Designing a minibinder for a fish long-chain-fatty-acid--CoA ligase

The target is long-chain-fatty-acid--CoA ligase from Teleostei, possibly a single domain of it.

Target sequence: MEGENVATNEVTDILITVDCIEEANVYGVKVPGHEGRIGMAAVKLKDGHEFDGSDTYECVKTSLPIYARPRFIRIQNSLALTGTFKKIKAKLAEDGFNPATIHDPLYILDENKGYIPMTQEMYDSISSGRVRL

Starting binder: QEEEEEEEEEQYYLFLKRKKFILKRFGKKMLDFVADYRKKRRRLGKKERKLLEEKFRARIKRMIQRAFRVFRYIPRRYEEELRRFRQ

Predicted complex (target, then binder):
Amino acid sequence: MEGENVATNEVTDILITVDCIEEANVYGVKVPGHEGRIGMAAVKLKDGHEFDGSDTYECVKTSLPIYARPRFIRIQNSLALTGTFKKIKAKLAEDGFNPATIHDPLYILDENKGYIPMTQEMYDSISSGRVRL
Amino acid sequence: QEEEEEEEEEQYYLFLKRKKFILKRFGKKMLDFVADYRKKRRRLGKKERKLLEEKFRARIKRMIQRAFRVFRYIPRRYEEELRRFRQ
């Protein structure tokens, strides 16, 4: 309810404080073997910046409780954040987190290394149940 | 009893740390917006400067609004964490 909306807005408000992030859109994705949805953020990078996974992790680790930290990040420098907010979030959630079908750069939260690039092997491990999130 | 008190003190310090960290990041981000605006402004003519200024003011206004929202989230989250801990 309002708690869920506050949680996504709260995460967004925190993410935009990261130096490299211009805009962020937080949503939930389905993950095989998990009930409910796992947090994910589509981010637009500031012009001339590359994604800084370490700074982003420091920000979410310090500012958000464990359950509120996005587990996946998708880099979208296109204008996917234009248009109706509800329609954009629904499409992003439907896209999920599979690197085979998503051509934007994807990152996954590692407890020790921060946000590291998502590989097909990592996706396969999560989807098969060999790795739990 | 003593362990419970120590845990509550830890939660309070985490709340203060989170608050200070977020304030510093918002401040830094806003200063970066100002520096970026000044840099871009020097390279533009009068007509383009007006458009840039309007965009800059809108960005600052949005950032201030976000900061106010975060300041409301922080006490609410702290209360929620305390309730979870005490259960």

All structures and binding effects here are model predictions, so experiments might show something different.

Q: The binder's Gln1 has no lasting contact with the target, while Arg77, on its second helix, lies against target Pro65 and forms a salt bridge with target Glu10. What does p.Gln1Gly + p.Arg77Glu do?

A: It is predicted to impair binding severely, and the starting design remains the current lead. The variant cannot be placed reliably on the target. Glutamate would probably repel Glu10, though the two replacements are not tested separately.

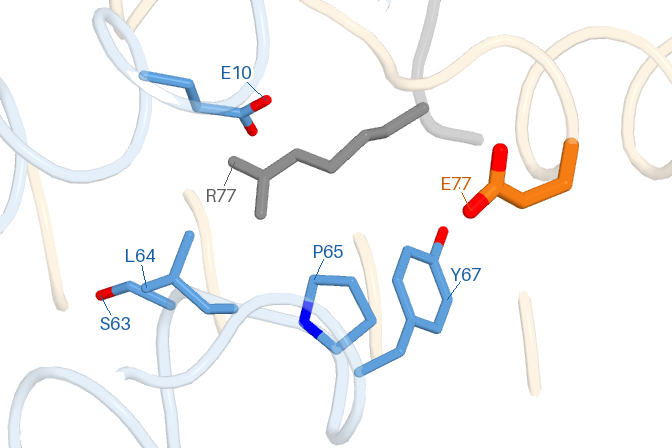
p.Arg77Glu overlaid on the earlier pose near Glu10 and Pro65, with the old side chain gray, the new one orange and target residues blue. Throughout, dashed lines are the polar contacts of just the one model drawn; some don't hold up in repeat predictions, and the text doesn't count them.

Q: Ile22, on the binder's first helix, touches target Ile14 and Ser63. Tyr73, on the second, rests against target Glu10 and hydrogen-bonds to target Asp13. How does p.Ile22Arg + p.Tyr73Arg fare?

A: The variant is far inferior by the score, with no dependable binding position. The target offers many acidic groups, but a charge beside its greasy Ile14 may be costly, as may losing the tyrosine ring.

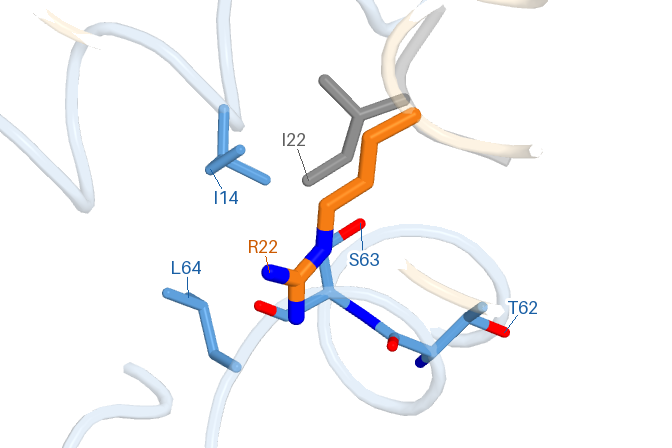
p.Ile22Arg overlaid on the earlier pose near target Ile14 and Ser63.

Q: On the first helix, Arg18 only grazes target Thr62. Lys29 touches target Thr17 and hydrogen-bonds to the target backbone at Ile16, Val18, Asp19 and Ile21. What follows from p.Arg18Leu + p.Lys29Ser?

A: Predicted binding is much weaker, and the placement becomes uncertain. Lysine's positive tip suits the backbone carbonyls exposed where a helix ends, and serine is probably too short to reach them.

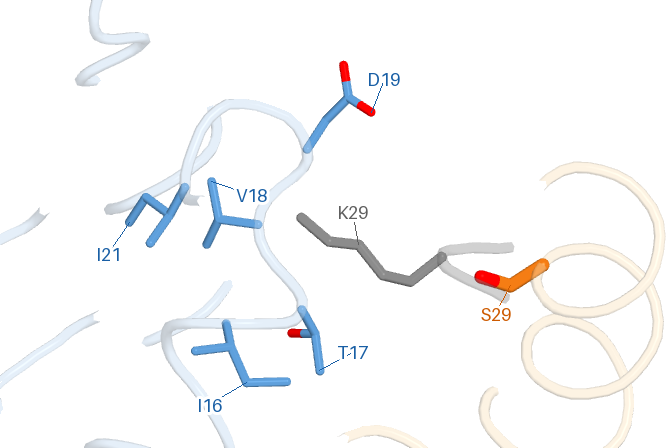
p.Lys29Ser overlaid on the earlier pose near target Ile16, Val18, Asp19 and Ile21.

Q: Binder Arg77 meets target Glu10 and Pro65, and Arg84 lies against target Tyr67 and hydrogen-bonds to it. What about p.Arg77Glu + p.Arg84Lys?

A: This pair is predicted to impair binding greatly, leaving no trustworthy complex. Two poor results now share Glu77, which strengthens the suspicion that an acid is unwelcome there.

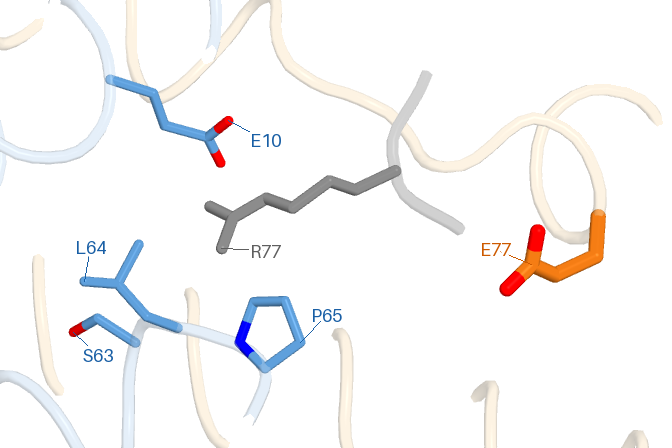
p.Arg77Glu overlaid on the earlier pose near target Glu10, Ser63 and Pro65.

Q: Neither Pro75 nor Glu79, on the second helix, keeps contact with the target. What is the effect of p.Pro75Leu + p.Glu79Lys?

A: The variant is predicted to bind far more tightly and becomes the current lead, so both replacements carry forward. Neither new residue engages the target. However, binder Tyr73 gains contact with target Ile14 and a hydrogen bond to the target's Ser63 backbone, and binder Arg76 bonds to the backbone of target Asn5. Binder Ile22 leaves Ser63, and Arg77 loses its bridge to Glu10. Removing proline may regularize the helix and seat its neighbors better, while Lys79 may suit the acidic target. Neither can be credited alone.

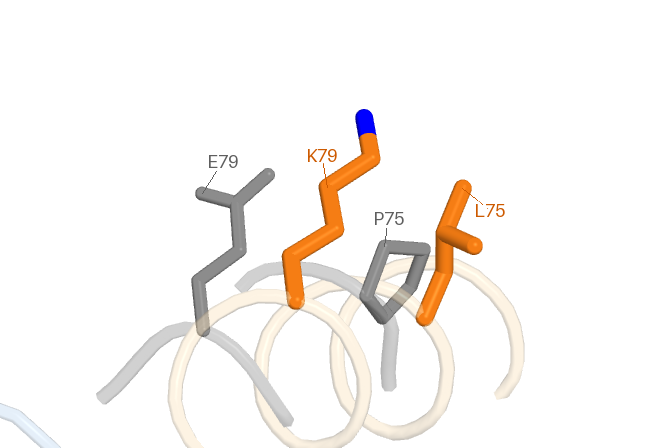
p.Pro75Leu + p.Glu79Lys, with no target residue close enough to draw.

Q: Asp32, on the first helix, sits near the like-charged target Asp19. Binder Arg76 bonds to the target's Asn5 backbone and pairs with target Glu10. How does p.Asp32Glu + p.Arg76Leu compare?

A: It is inferior by the score. Glu32 gains a salt bridge with target Lys46 but stays near Asp19, while Leu76 loses hold of the target. Binder Lys29 also loses its bond to Asp19, and Tyr73 leaves target Val6 and Ile14. The new bridge apparently cannot repay these losses.

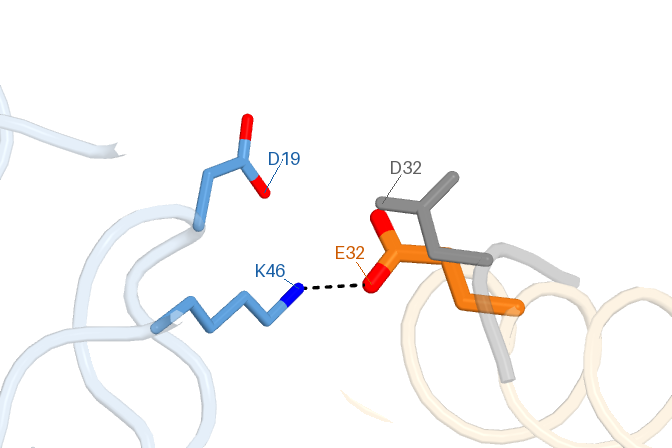
p.Asp32Glu with target Asp19 and Lys46.

Q: Binder Arg18 brushes target Thr62. Arg66, on the second helix, lies against target Asp13 and Ile16 and forms salt bridges with Asp13 and target Glu23. What happens with p.Arg18Val + p.Arg66Trp?

A: The model predicts much weaker binding and finds no convincing placement. Arginine offers a hydrocarbon stem to Ile16 and a charge to both acids. Tryptophan is bulky and neutral, so it probably fits this spot poorly.

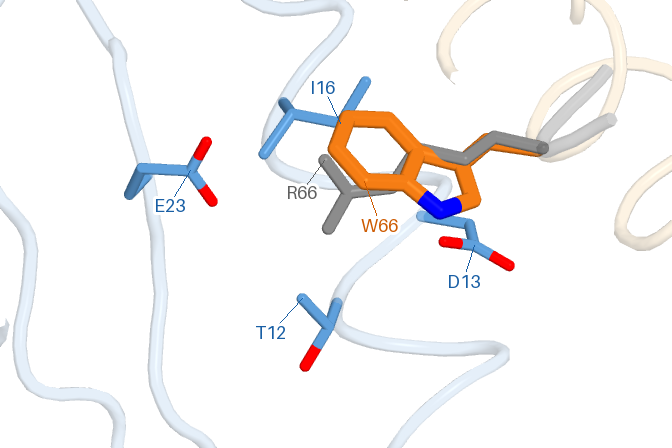
p.Arg66Trp overlaid on the earlier pose near target Asp13, Ile16 and Glu23.

Q: Phe21, on the first helix, covers target Glu58, Cys59 and Thr62, and binder Arg66 spans target Asp13, Ile16 and Glu23. Where does p.Phe21Gly + p.Arg66Lys land?

A: It is predicted to bind more weakly. Gly21 gives up the ring's contacts, and glycine also tends to loosen helices. Lys66 keeps Asp13 and Ile16 but misses Glu23, perhaps because its smaller head cannot span both acids. Binder Arg76 also loses its bond to target Asn5.

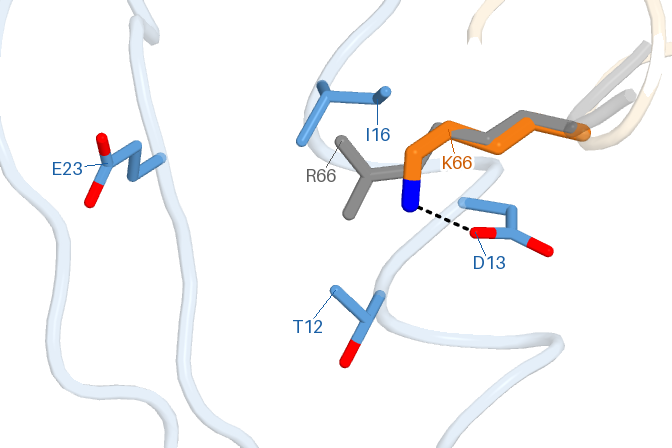
p.Arg66Lys with target Asp13, Ile16 and Glu23.

Q: Binder Lys29 bonds to the target backbone at Ile16, Val18, Asp19 and Ile21, while Arg76 engages target Asn5 and Glu10. What does p.Lys29Gln + p.Arg76Gln bring?

A: A large loss of binding is predicted, with no reliable docking position. Glutamine can donate hydrogen bonds but has no charge, which suggests that polarity alone is insufficient at one or both sites.

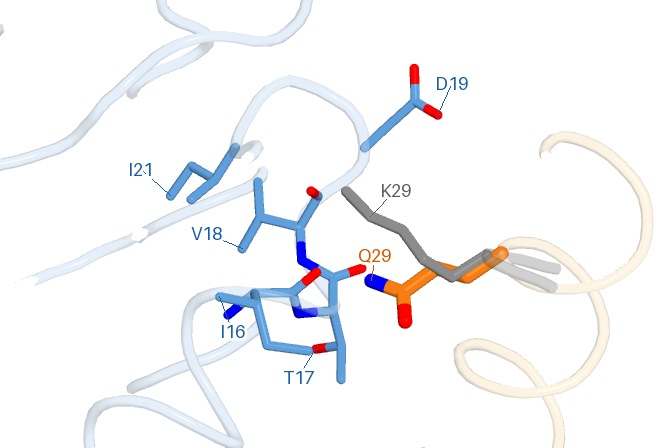
p.Lys29Gln overlaid on the earlier pose near target Ile16, Val18, Asp19 and Ile21.

Q: Asp36, on the first helix, forms a salt bridge with target Lys46, and Arg59, on the second, forms one with target Glu22. How does p.Asp36Leu + p.Arg59Glu turn out?

A: By the score, it is far inferior. Both bridges vanish. Binder Lys29 now touches target Ile16 and sits near the like-charged Lys46, losing its bonds to target Val18 and Asp19, while binder Met63 leaves Ile16. The bridges may help hold this end of the interface in register.

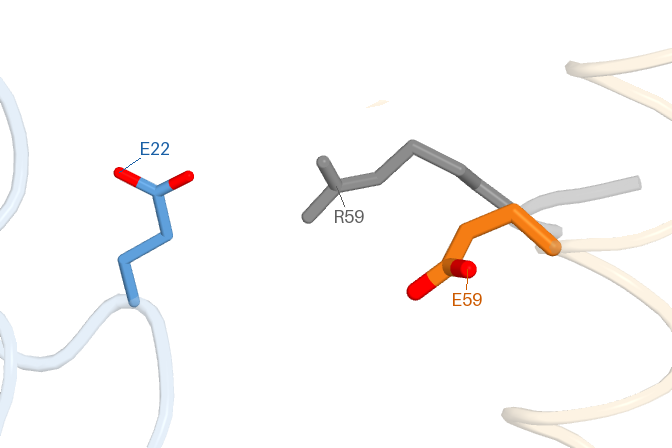
p.Arg59Glu with target Glu22.

Q: Binder Arg18 skims target Thr62. Arg25, on the same helix, lies against target Thr17 and Cys59, bonds to the Thr17 backbone and pairs with target Asp55. What comes of p.Arg18Gln + p.Arg25Tyr?

A: Predicted binding weakens sharply, and the binder adopts a different pose. Gln18 touches target Asn9 and bonds to target Asp13, while Tyr25 touches target Ile14 and Ser63 and bonds to the latter. Losing Arg25 may release the original arrangement, and fresh contacts need not mean a better design.

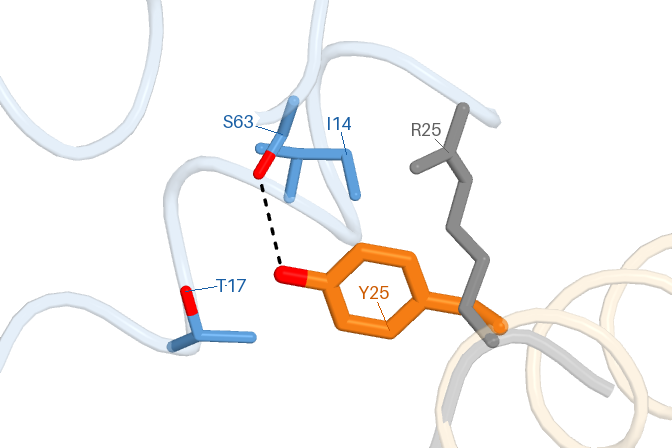
p.Arg25Tyr near target Ile14, Thr17 and Ser63, with the earlier binder overlaid on the variant's pose.

Q: Binder Lys29 holds the target backbone from Ile16 to Ile21, and Val70, on the second helix, nestles against target Asp13 and Ile14. What is the verdict on p.Lys29Met + p.Val70Tyr?

A: The pair is predicted to impair binding heavily, and the model cannot settle on a placement. Methionine approaches lysine's length but lacks its charged, hydrogen-bonding tip. Tyrosine may also overfill the space valine occupies.

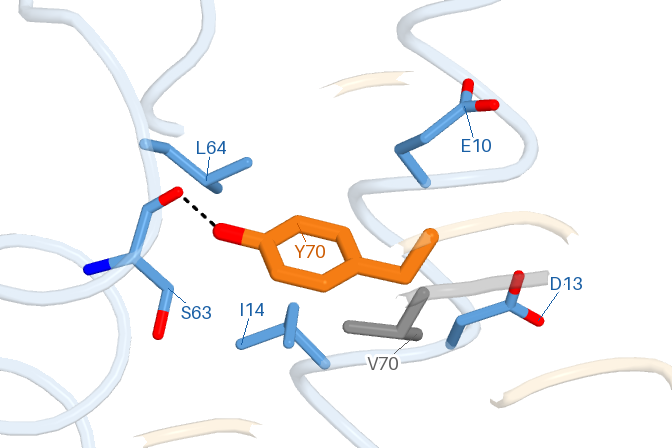
p.Val70Tyr near target Asp13 and Ile14.

Q: Binder Phe21 covers target Glu58, Cys59 and Thr62, and Arg76 reaches target Asn5 and Glu10. How does p.Phe21Leu + p.Arg76Ser perform?

A: Weaker binding is predicted. Leu21 retains only Thr62, and Ser76 makes no lasting contact. Binder Tyr73 also loses target Val6 and its bond to target Ser63. As with Leu76, removing the arginine accompanies fewer Tyr73 contacts, hinting that these neighbors support each other.

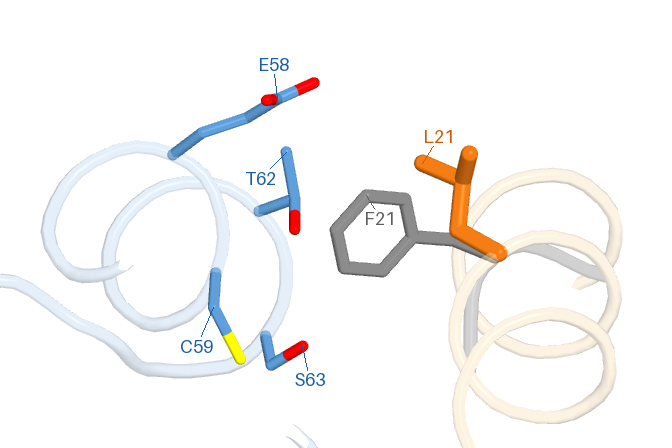
p.Phe21Leu with target Glu58, Cys59 and Thr62.

Q: Binder Arg66 meets target Asp13, Ile16 and Glu23. In the current lead, Arg77 touches target Pro65 and bonds to the target's Ser63 backbone. What about p.Arg66Phe + p.Arg77Met?

A: This variant is far inferior by the score and has no credible pose. Both new side chains could cover nonpolar surface, but neither can supply arginine's salt bridges or hydrogen bonds, a likely cause.

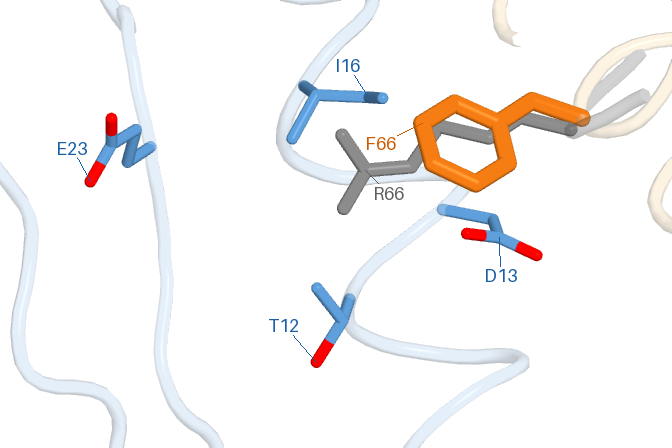
p.Arg66Phe near target Asp13, Ile16 and Glu23.

Q: Binder Arg18 just reaches target Thr62, and Met63, on the second helix, rests on target Ile16. What does p.Arg18Glu + p.Met63Ile change?

A: It is predicted to bind much more weakly. Glu18 still grazes Thr62, and Ile63 only brushes Ile16. Binder Lys29 settles against Ile16 and near target Lys46, losing its bonds to target Val18 and Asp19, and binder Tyr73 leaves target Ile14. Isoleucine may lack the needed reach, and added negative charge may disfavor an acidic partner.

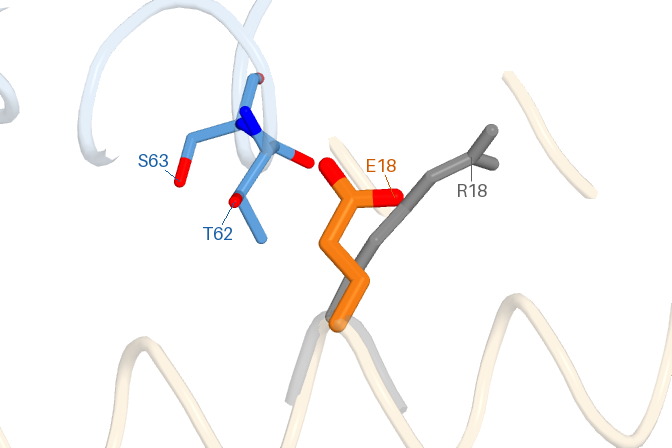
p.Arg18Glu with target Thr62 and Ser63.

Q: On the second helix, Ala67 has no regular target contact, and Arg69 forms a salt bridge with target Asp13. How does p.Ala67Lys + p.Arg69Asn fare?

A: It is predicted to improve binding, and both replacements join the current lead. Asn69 hydrogen-bonds to Asp13, while Lys67 stays clear of the target. Binder Arg66 already pairs with Asp13, so a second charge may be dispensable, but the contacts do not explain the gain.

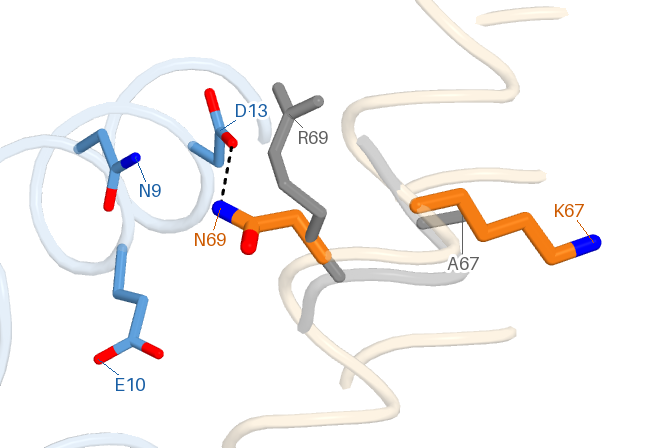
p.Ala67Lys + p.Arg69Asn with target Asn9, Glu10 and Asp13.

Q: Binder Arg25 now pairs with target Asp55 and Glu58, besides holding Thr17 and Cys59. Binder Tyr73 lies among target Val6, Glu10, Ile14 and Leu64 and bonds to the Ser63 backbone. What follows from p.Arg25Gln + p.Tyr73Asp?

A: Predicted binding falls steeply, with no secure placement. Gln25 cannot form salt bridges, and Asp73 would put a small acid in a largely nonpolar pocket beside Glu10. Either could be responsible.

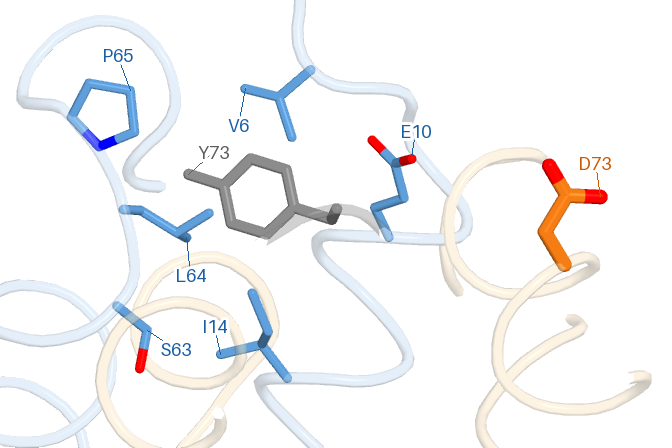
p.Tyr73Asp overlaid on the earlier pose near target Val6, Glu10, Ile14 and Leu64.

Q: Phe26, on the first helix, leans on target Ile16 and Thr17, and binder Arg76 pairs with target Glu10. What is the result of p.Phe26Leu + p.Arg76Met?

A: The score rates it far inferior, and its position on the target is unresolved. Leucine may cover less surface than the ring, while methionine, like the other replacements of Arg76, cannot pair with Glu10.

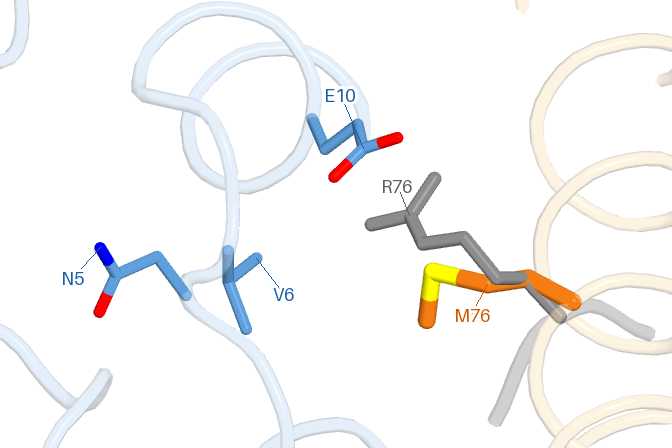
p.Arg76Met overlaid on the earlier pose near target Asn5, Val6 and Glu10.

Q: Binder Arg25 engages target Thr17, Asp55, Glu58 and Cys59, while Tyr73 fills the pocket by target Ile14 and bonds to target Ser63. How does p.Arg25Phe + p.Tyr73Phe compare?

A: Much weaker binding is predicted, without a dependable pose. Phe73 keeps the ring but lacks the hydroxyl that probably bonds to Ser63. Because Arg25 loses its charge too, the hydroxyl's own worth remains unknown.

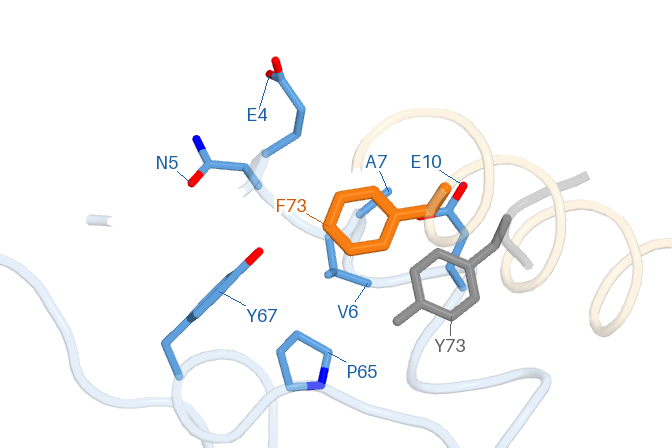
p.Tyr73Phe overlaid on the earlier pose near target Val6, Glu10 and Pro65.

The best design overall carries p.Ala67Lys + p.Arg69Asn + p.Pro75Leu + p.Glu79Lys. It is far superior to the start by the score, and its interface is predicted with confidence.

Final binder: QEEEEEEEEEQYYLFLKRKKFILKRFGKKMLDFVADYRKKRRRLGKKERKLLEEKFRARIKRMIQRKFNVFRYILRRYKEELRRFRQ

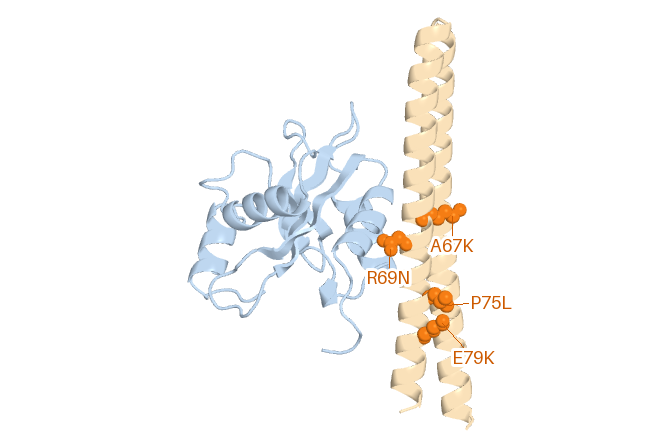
The whole final complex, with the target pale blue, the binder pale orange and side chains that differ from the start as orange spheres.

Since every trial changes two residues, lessons about single positions are inferences. The predictions favor long, positive binder side chains facing the target's acids: Arg25 at Asp55 and Glu58, Arg59 at Glu22, Arg66 at Asp13 and Glu23, and Arg76 at Glu10. They also favor binder Lys29 against the target backbone around Val18, Arg77 by the target's Ser63 backbone, and Asp36 opposite target Lys46. Neutral Asn69 appears sufficient beside Asp13.

Among these charges, the modelled interface needs well-fitted packing: binder Phe21 over target Cys59 and Thr62, Phe26 and Met63 on target Ile16, compact Val70 on target Ile14, and Tyr73 in the adjoining pocket. The predictions argue against neutralizing or reversing the anchoring charges, shrinking the aromatic residues or putting a charge at position 73. They favor a second helix free of proline, and suggest that positions outside the contact surface deserve attention too.